# Nanobody mutations against a peptide methionine sulfoxide reductase

A glutamate near the N terminus of the target, peptide methionine sulfoxide reductase from Rhodobacterales, lay cradled in the starting nanobody's CDR3, which met it with both backbone hydrogen bonds and aliphatic side chains. Around it, the site covered an alanine-rich helix, a more charged helix near the C terminus and a few loop residues. Every structure and outcome described here was computed, and none was measured in an experiment.

Target sequence: MTTAELQAFLAAFDALPLGAFTSLADGRKYAVIRQNLAAGKAQKLVARELGGGDYISLNLYRLASGARLKPCEMPAEKVVRFVLDLNVME

Starting nanobody: QWQLVESGGGLVQAGGSLRLSCTASGFTFSLYAMGWYRQTAGNEREWVAFIKRNGNTRYADSVKGRFTISRDNAKNTVYLQMNSLKPEDTAVYYCAAINTRNLGTVHWGQGTPVTVSS

The predicted pose of the binder on its target:
């Protein structure tokens, strides 16, 4: 993942609500939870498709050396696409 | 072959305004997220603004309230309206097209220089 792609991801990720919310991505609805851990140095996002089987899970670590995106047993493309494409619902 | 061409840079007095344009060709523009980045000598490119495929926008804290990104999919063009310019906004500004379905592929323009004099 290039620096430009990571910066775009972080901008989109940081704008998401903290806690639980509903989203729409690629015409599918998800229940999303975004949590801060370790006083904001570690962040977690999990999303489950409502009425379907899709699932997104990632950790994000903010270190002195930079941000590190860690998808949970899925390709980085999947979690980046989800965060960059989702619309937060009410 | 795809291209990104920036224009609209130049010399402007502090407090002034500029509008940058970036015109794309050779790919389906509406399927890409678009961004503006800037670079000063000796530093890495810094993110400025981002616009999702659906039109949602995000800004770096240093430009929030002063800069506006927009897109016109019919013209294959992304814009950066820069108001209340400061000398620290002096940089080469780059347009980027980001394909989230094929990471490691970022398309860059050649850059357009902006100088803000005090």
């Amino acid at each position: 993942m290039t620096t430009a792609e990571l910066q775009a991801f972080l901008a989109a990720f940081d704008a998401l609500p903290l806690g639980a919310f509903t989203s729409l991505a690629d015409g599918r609805k998800y229940a999303v939870i975004r949590q801060n851990l370790a006083a904001g140095k570690a962040q977690k996002l999990v999303a489950r498709e409502l009425g379907g089987g899709d699932y997104i899970s990632l950790n994000l670590y903010r270190l002195a050396s930079g941000a590190r995106l860690k998808p949970c047993e899925m390709p980085a493309e999947k979690v980046v696409r989800f965060v960059l494409d989702l619309n937060v619902m009410e | 072959q795809w291209q990104l061409v920036e224009s609209g840079g130049g010399l402007v007095q502090a407090g002034g305004s500029l509008r940058l344009s970036c015109t794309a060709s050779g790919f389906t523009f509406s399927l890409y997220a678009m961004g503006w980045y800037r670079q000063t000598a000796g530093n890495e490119r810094e993110w400025v603004a981002f616009i999702k495929r659906n039109g949602n926008t995000r800004y770096a804290d240093s430009v929030k309230g002063r800069f506006t990104i927009s897109r016109d999919n019919a013209k294959n063009t992304v814009y950066l309206q820069m108001n209340s310019l400061k000398p620290e906004d002096t940089a080469v500004y780059y347009c980027a097209a980001i394909n989230t379905r094929n990471l490691g592929t970022v398309h860059w323009g050649q850059g357009t220089p902006v100088t803000v004099s005090s």

Residues are numbered sequentially along each chain, without an antibody numbering scheme, and the target's glutamate is E5. Each round mutated the best design so far, called the reference, and was judged against it.

Round 1. V106L, in CDR3, was far inferior to the starting design by the score. The valine had rested against target T2, A4 and E5, whereas the leucine variant could not be placed on the target with confidence. Leucine is also hydrophobic but reaches farther, so space there may have been limited. The starting design remained the reference.

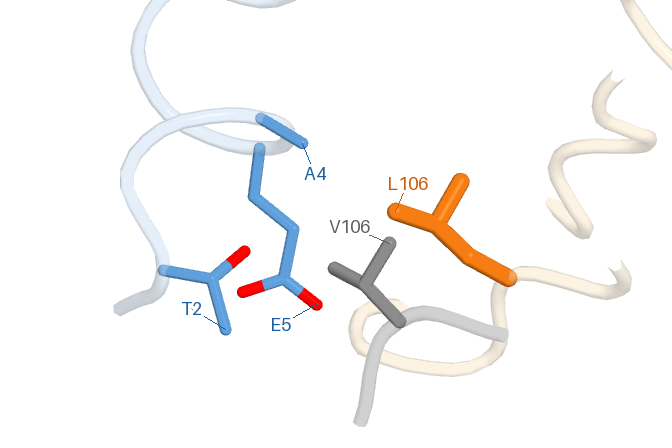
V106L is shown with the old side chain in gray, the new one in orange and target T2, A4 and E5 in blue. In every panel, a dashed line is a polar contact in that particular model; the description keeps to bonds found in a majority of the models.

Round 2. N56D+R101L was superior by the score and became the reference. In CDR3, R101 had formed a salt bridge with target D26 while lying against the like-charged target R81. Leucine kept the packing on R81 and shed both charge interactions. In CDR2, N56 had grazed target N87, and aspartate grazed both L86 and N87, while binder N54 gained a hydrogen bond to the target's L86 backbone. Because the mutations came together, neither could be credited alone.

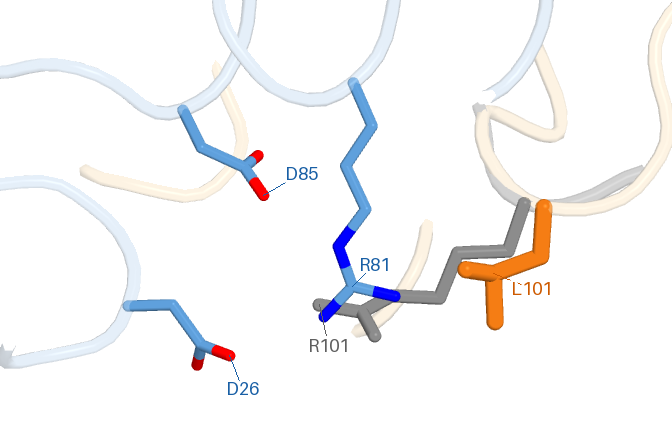
R101L is shown beside target D26, R81 and D85.

Round 3. L101R+L103D, both in CDR3, proved far inferior by the score and was dropped. L101 had lain against target R81, and L103 against target E5, A76, E77 and V80, but the variant gave no reliable complex. A plausible cause was the aspartate, which put a negative charge between two target glutamates, although the pair did not isolate it.

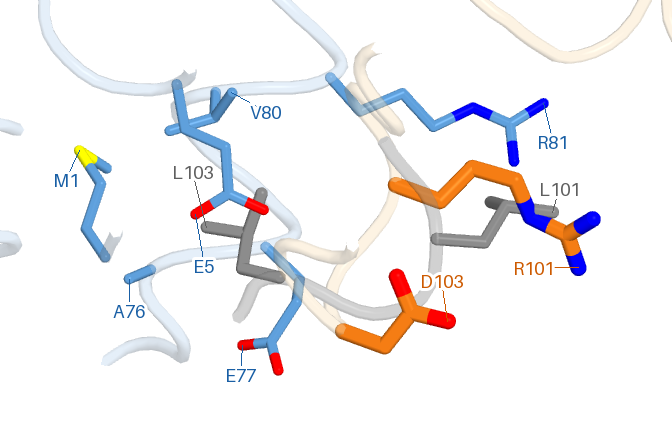
L101R+L103D is shown with target M1, E5, A76, E77, V80 and R81.

Round 4. With R58K+G104Y, the design was far inferior by the score, and the reference stood. R58 in CDR2 had covered target A11 and A15, and the backbone of G104 in CDR3 had hydrogen-bonded to target E5. The variant's binding mode was uncertain. Replacing glycine with a bulky ring could have distorted the loop around E5, though the lysine may also have contributed.

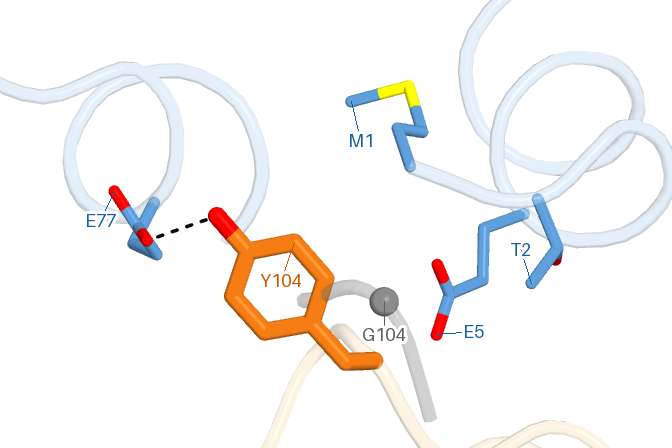
G104Y is shown near target M1, T2, E5 and E77.

Round 5. F50V, in CDR2, was inferior by the score, by a wide margin, and was not kept. The phenylalanine had spanned both helices, touching target A8 and L84, and with valine no dependable model of the complex emerged. The smaller side chain probably could not fill that nonpolar space.

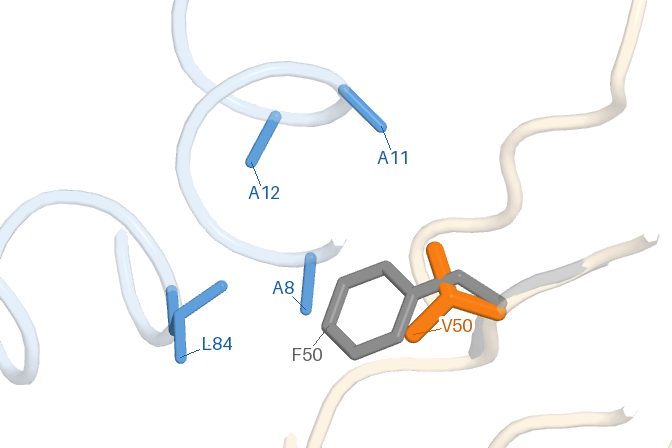
F50V is shown with target A8, A11, A12 and L84.

Round 6. V106H came out far inferior by the score and was set aside. The valine's fit against target T2, A4 and E5 gave way to an uncertain placement of the whole nanobody. Histidine and leucine differ in polarity but are both larger than valine, which pointed to size or shape as the constraint.

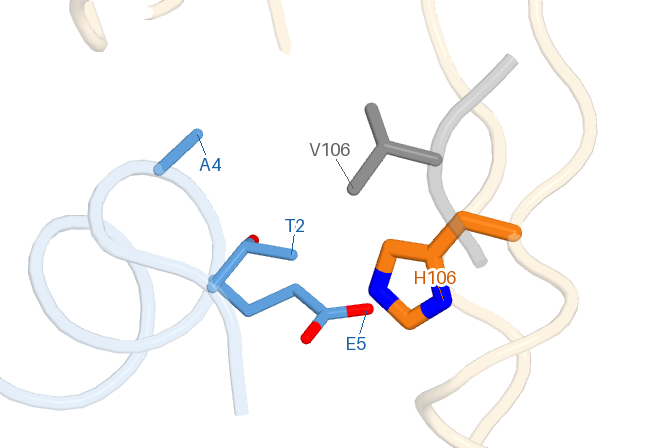
V106H is shown against target T2, A4 and E5.

Round 7. R53Y, in CDR2, left the design far inferior by the score, so arginine stayed. In the reference it had packed against target D85 and formed a salt bridge with it, despite the positive target R81 nearby. The tyrosine variant had no convincing docked structure. A neutral ring cannot form that ion pair, which was apparently worth more than relief from R81.

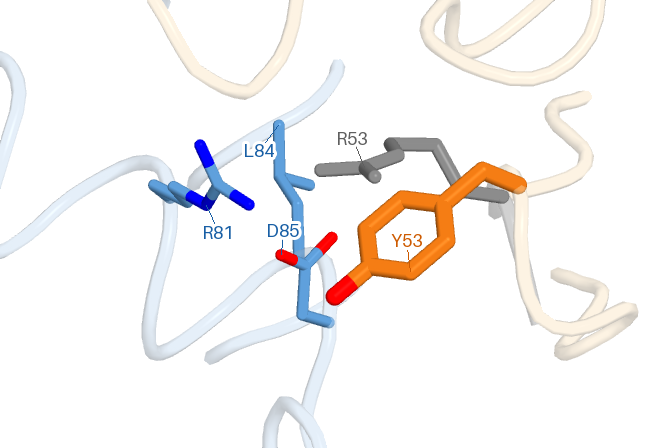
R53Y is shown beside target R81, L84 and D85.

Round 8. D56T was also far inferior by the score, and the aspartate was retained. D56 had only brushed target L86 and N87, yet with threonine the complex could no longer be modelled reliably. Such faint contacts did not explain so large an effect.

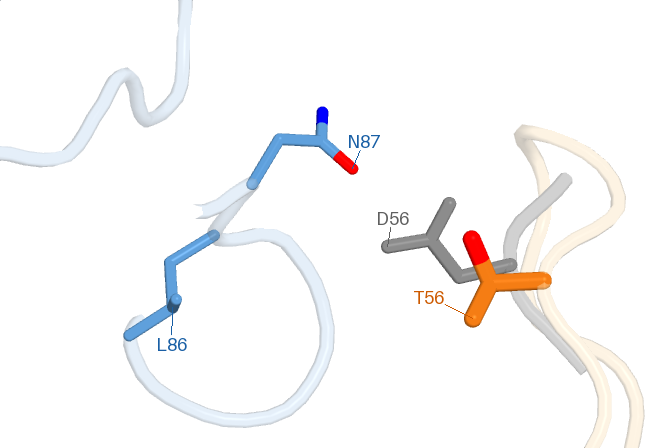
D56T is shown near target L86 and N87.

Round 9. V106L, now made on the reference carrying N56D+R101L, was again far inferior by the score and was discarded. Valine had still sat against target T2, A4 and E5, and leucine again left the nanobody's position unresolved. The same result on two backgrounds strengthened the case for a compact side chain.

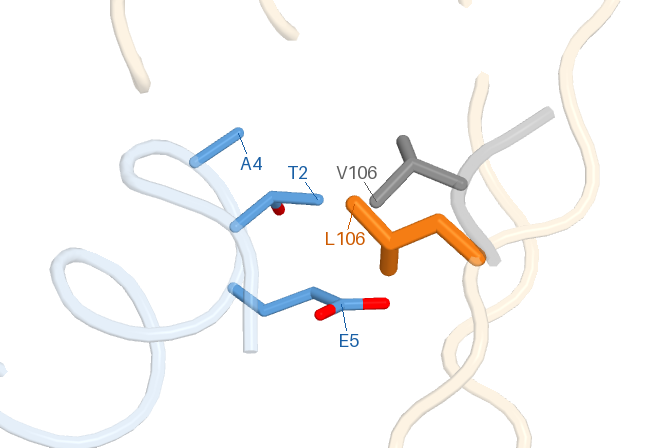
V106L is shown alongside target T2, A4 and E5.

Round 10. R58I, in CDR2, gave a design superior by the score, which became the reference. Isoleucine kept the arginine's contacts with target A11 and A15 and added A12. Alanine side chains offer a charge nothing to pair with, so a branched hydrocarbon probably suited the patch better. Elsewhere, binder T100 gained a hydrogen bond to target D85, while binder K52, T100 and L103 lost packing against target A12, R81 and A76, respectively.

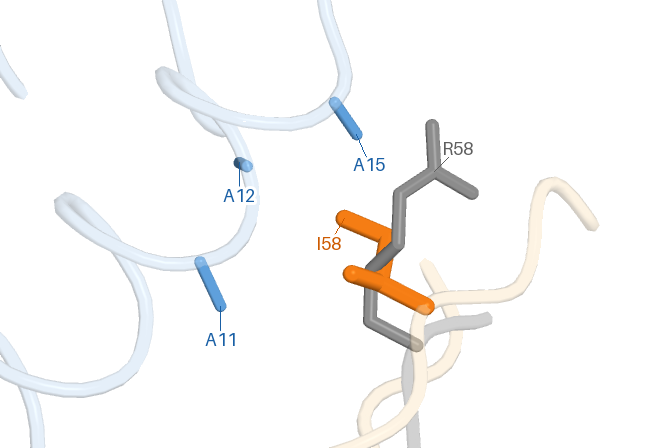
R58I is shown with target A11, A12 and A15.

Round 11. K52A+L103H was far inferior by the score and went no further. K52 in CDR2 had hydrogen-bonded to the backbone of target V83 and L86 and leaned on L84, while binder L103 had touched target E5, E77 and V80. No trustworthy arrangement was found for the variant. Alanine cannot make the lysine's hydrogen bonds, and histidine is more polar than leucine, so either mutation could have been responsible.

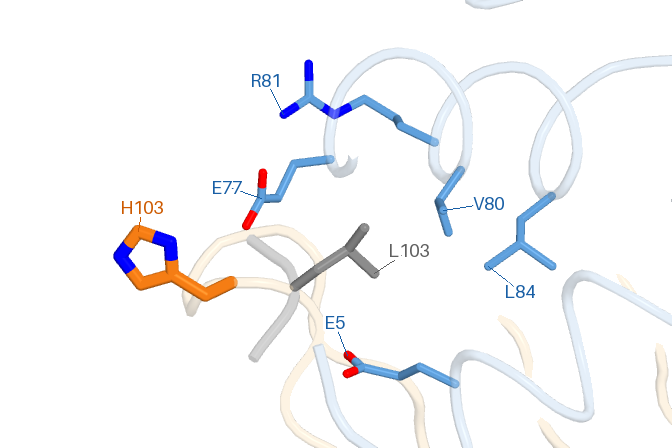
L103H is shown among target E5, E77, V80, R81 and L84.

Round 12. F50D made the design far inferior by the score, and phenylalanine stayed. Without the ring against target A8 and L84, the predicted complex was again unreliable. Burying a carboxylate against nonpolar residues is costly, and together with the valine result this suggested a need for both bulk and hydrophobicity.

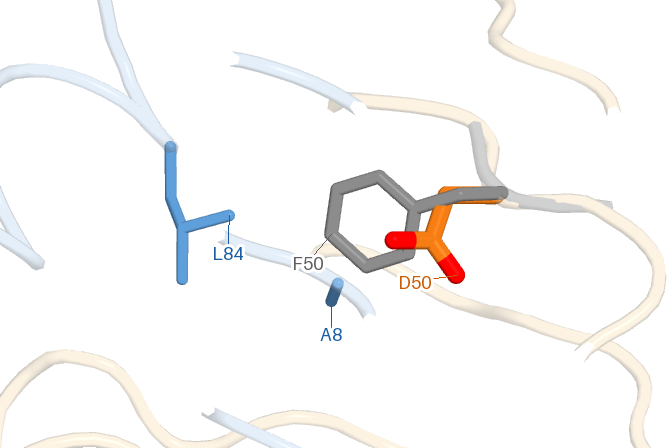
F50D is shown with target A8 and L84.

Round 13. T105S, in CDR3, was about level with the reference by the score and was not adopted. Threonine had only skimmed target T2 and E5 in the reference, and serine did likewise. The methyl group that distinguishes them seemed to matter little.

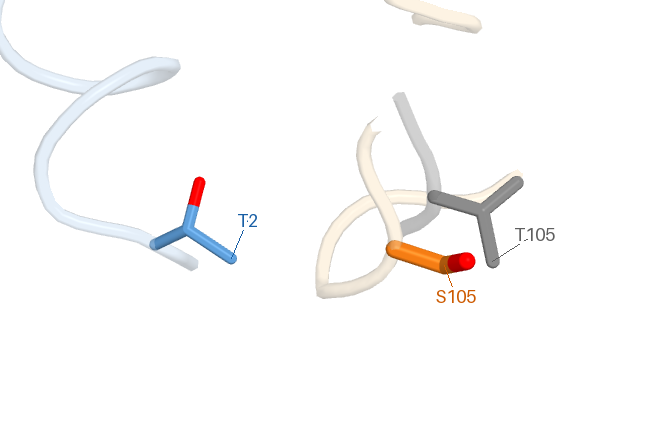
T105S is shown next to target T2.

Round 14. L101R, on its own, was superior by the score and was carried forward. Leucine had merely packed against target R81, whereas arginine restored the starting design's salt bridge to target D26, the likely source of the gain. This suggested that N56D had driven the gain in round 2 and L103D the loss in round 3. That reading was tentative, because the reference had since acquired R58I.

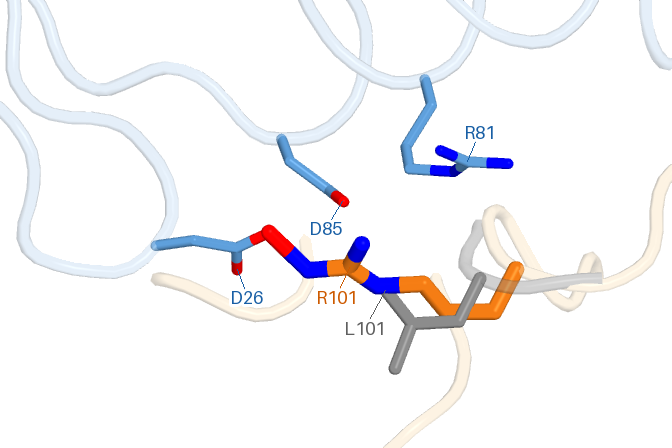
L101R is shown with target D26, R81 and D85.

Round 15. L103K was far inferior by the score, leaving the reference unchanged. Leucine had nestled among target E5, E77 and V80, but lysine scarcely reached E77. Binder V106 gained contact with target A4, while binder N54 lost its hydrogen bond to the target's L86 backbone, and binder I58 and T100 lost packing against target A15 and D85. Although the glutamates might seem to invite a positive charge, hydrophobic packing appeared to count for more.

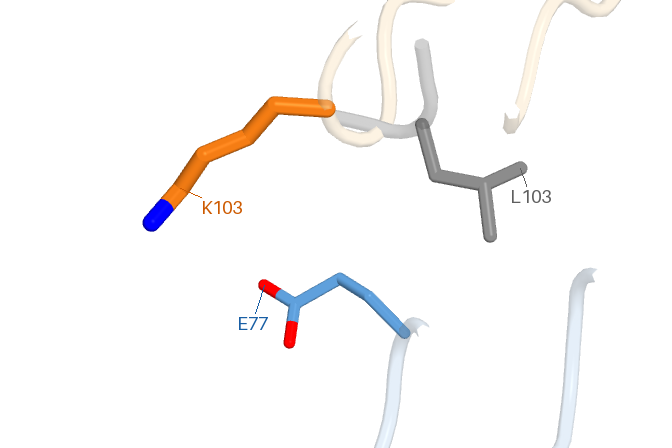
L103K is shown near target E77.

Round 16. A33L, in CDR1, proved superior by the score and became the reference. Alanine had made no steady contact, whereas leucine reached target L84. Binder F50 gave up L84 for target Q7 and A11, and binder K52 lost both its packing on L84 and its hydrogen bond to the target's V83 backbone. The new leucine-to-leucine contact and the shift at F50 presumably outweighed those losses.

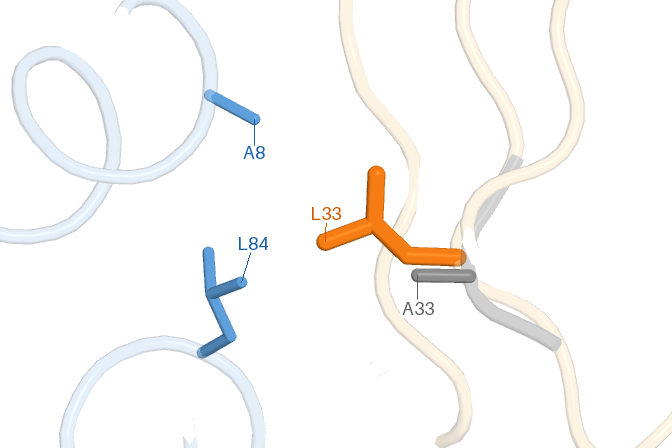
A33L is shown beside target A8 and L84.

Round 17. N54Y+L103Y was inferior by the score and was not retained. In CDR2, Y54 still lay against target N87 but lacked the asparagine's hydrogen bond to it. Binder Y103 kept target E77 and V80 and exchanged E5 for M1, while binder K52 regained its contacts with target V83 and L84. The cost may have come from the missing hydrogen bond, the lost E5 contact or both.

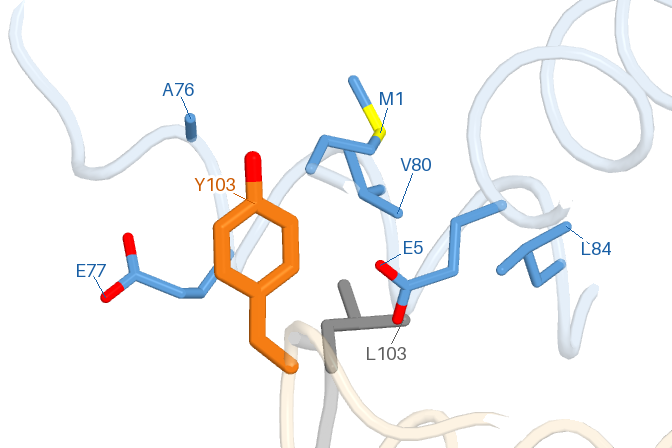
L103Y is shown with target M1, E5, A76, E77, V80 and L84.

Round 18. I58F was inferior by the score, so isoleucine stayed. The ring touched target A11, A12 and A15, just as isoleucine had, but binder R53 lost its salt bridge to target D85. The added bulk may have nudged CDR2 without reaching anything new.

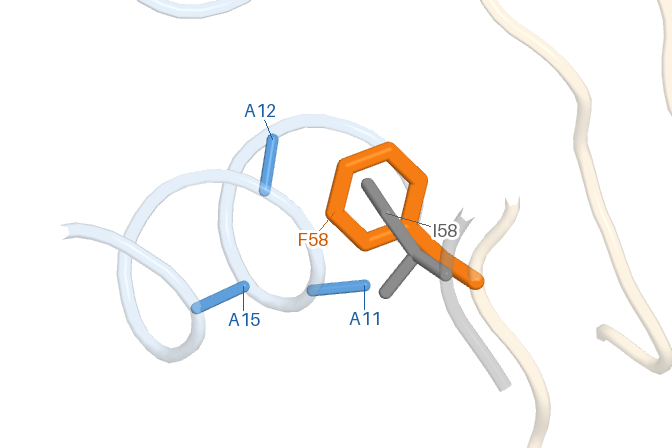
I58F is shown against target A11, A12 and A15.

Round 19. R101S+L103I roughly tied with the reference by the score and did not replace it. Serine lost the salt bridge to target D26 and only grazed target R81, though it also removed the like-charge pairing there. Isoleucine kept target E5, E77 and V80 and added M1, and binder K52 recovered its contacts with target V83 and L84. Gains and losses may have cancelled, but the two mutations were not tested separately.

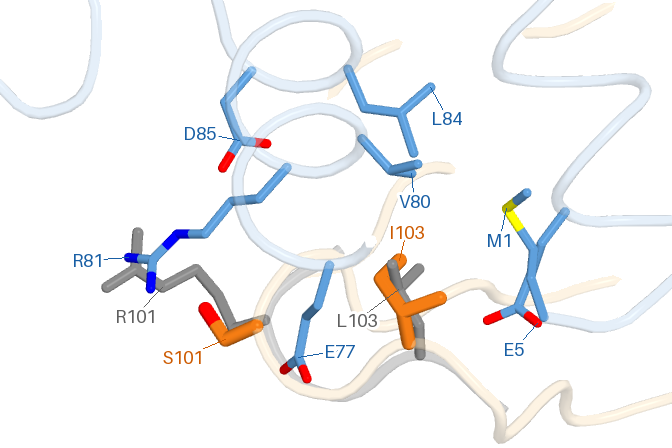
R101S+L103I is shown with target M1, E5, E77, V80, R81, L84 and D85.

The best design overall was the reference from round 16, which differed from the start by A33L+N56D+R58I, with position 101 back at arginine. It was far superior to the start by the score, and its interface was predicted with confidence.

Final nanobody: QWQLVESGGGLVQAGGSLRLSCTASGFTFSLYLMGWYRQTAGNEREWVAFIKRNGDTIYADSVKGRFTISRDNAKNTVYLQMNSLKPEDTAVYYCAAINTRNLGTVHWGQGTPVTVSS

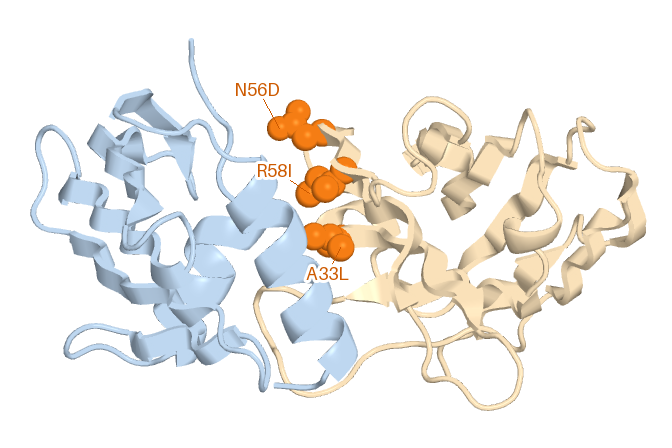
The whole final complex is shown with the target in pale blue, the binder in pale orange and the side chains of A33L+N56D+R58I as orange spheres.

Against this target, the predictions favored a binder that covered both helices with well-sized hydrophobic side chains. On the alanine-rich helix, that meant aromatic F50 over target Q7, A8 and A11 and aliphatic I58 over target A11, A12 and A15, supported by framework Y37, W47 and W108. On the other helix, binder L33 reached target L84, and an aliphatic residue at binder position 103 linked target E77 and V80 to E5. That glutamate was also held by the binder's I98, compact V106 and G104 backbone.

Around this core, the predictions favored specific polar partners: binder R53 and T100 for target D85, binder R101 for target D26, binder K52 for the target's L86 backbone and binder N54 for target N87. They also preferred aspartate to threonine at binder position 56, for reasons the contacts did not reveal, while position 105 tolerated serine. They argued against enlarging V106, shrinking or charging F50, putting a charge at 103 and placing a ring at 53 or 58. G104Y, K52A and N54Y also looked unfavorable, though each was tried only alongside another mutation.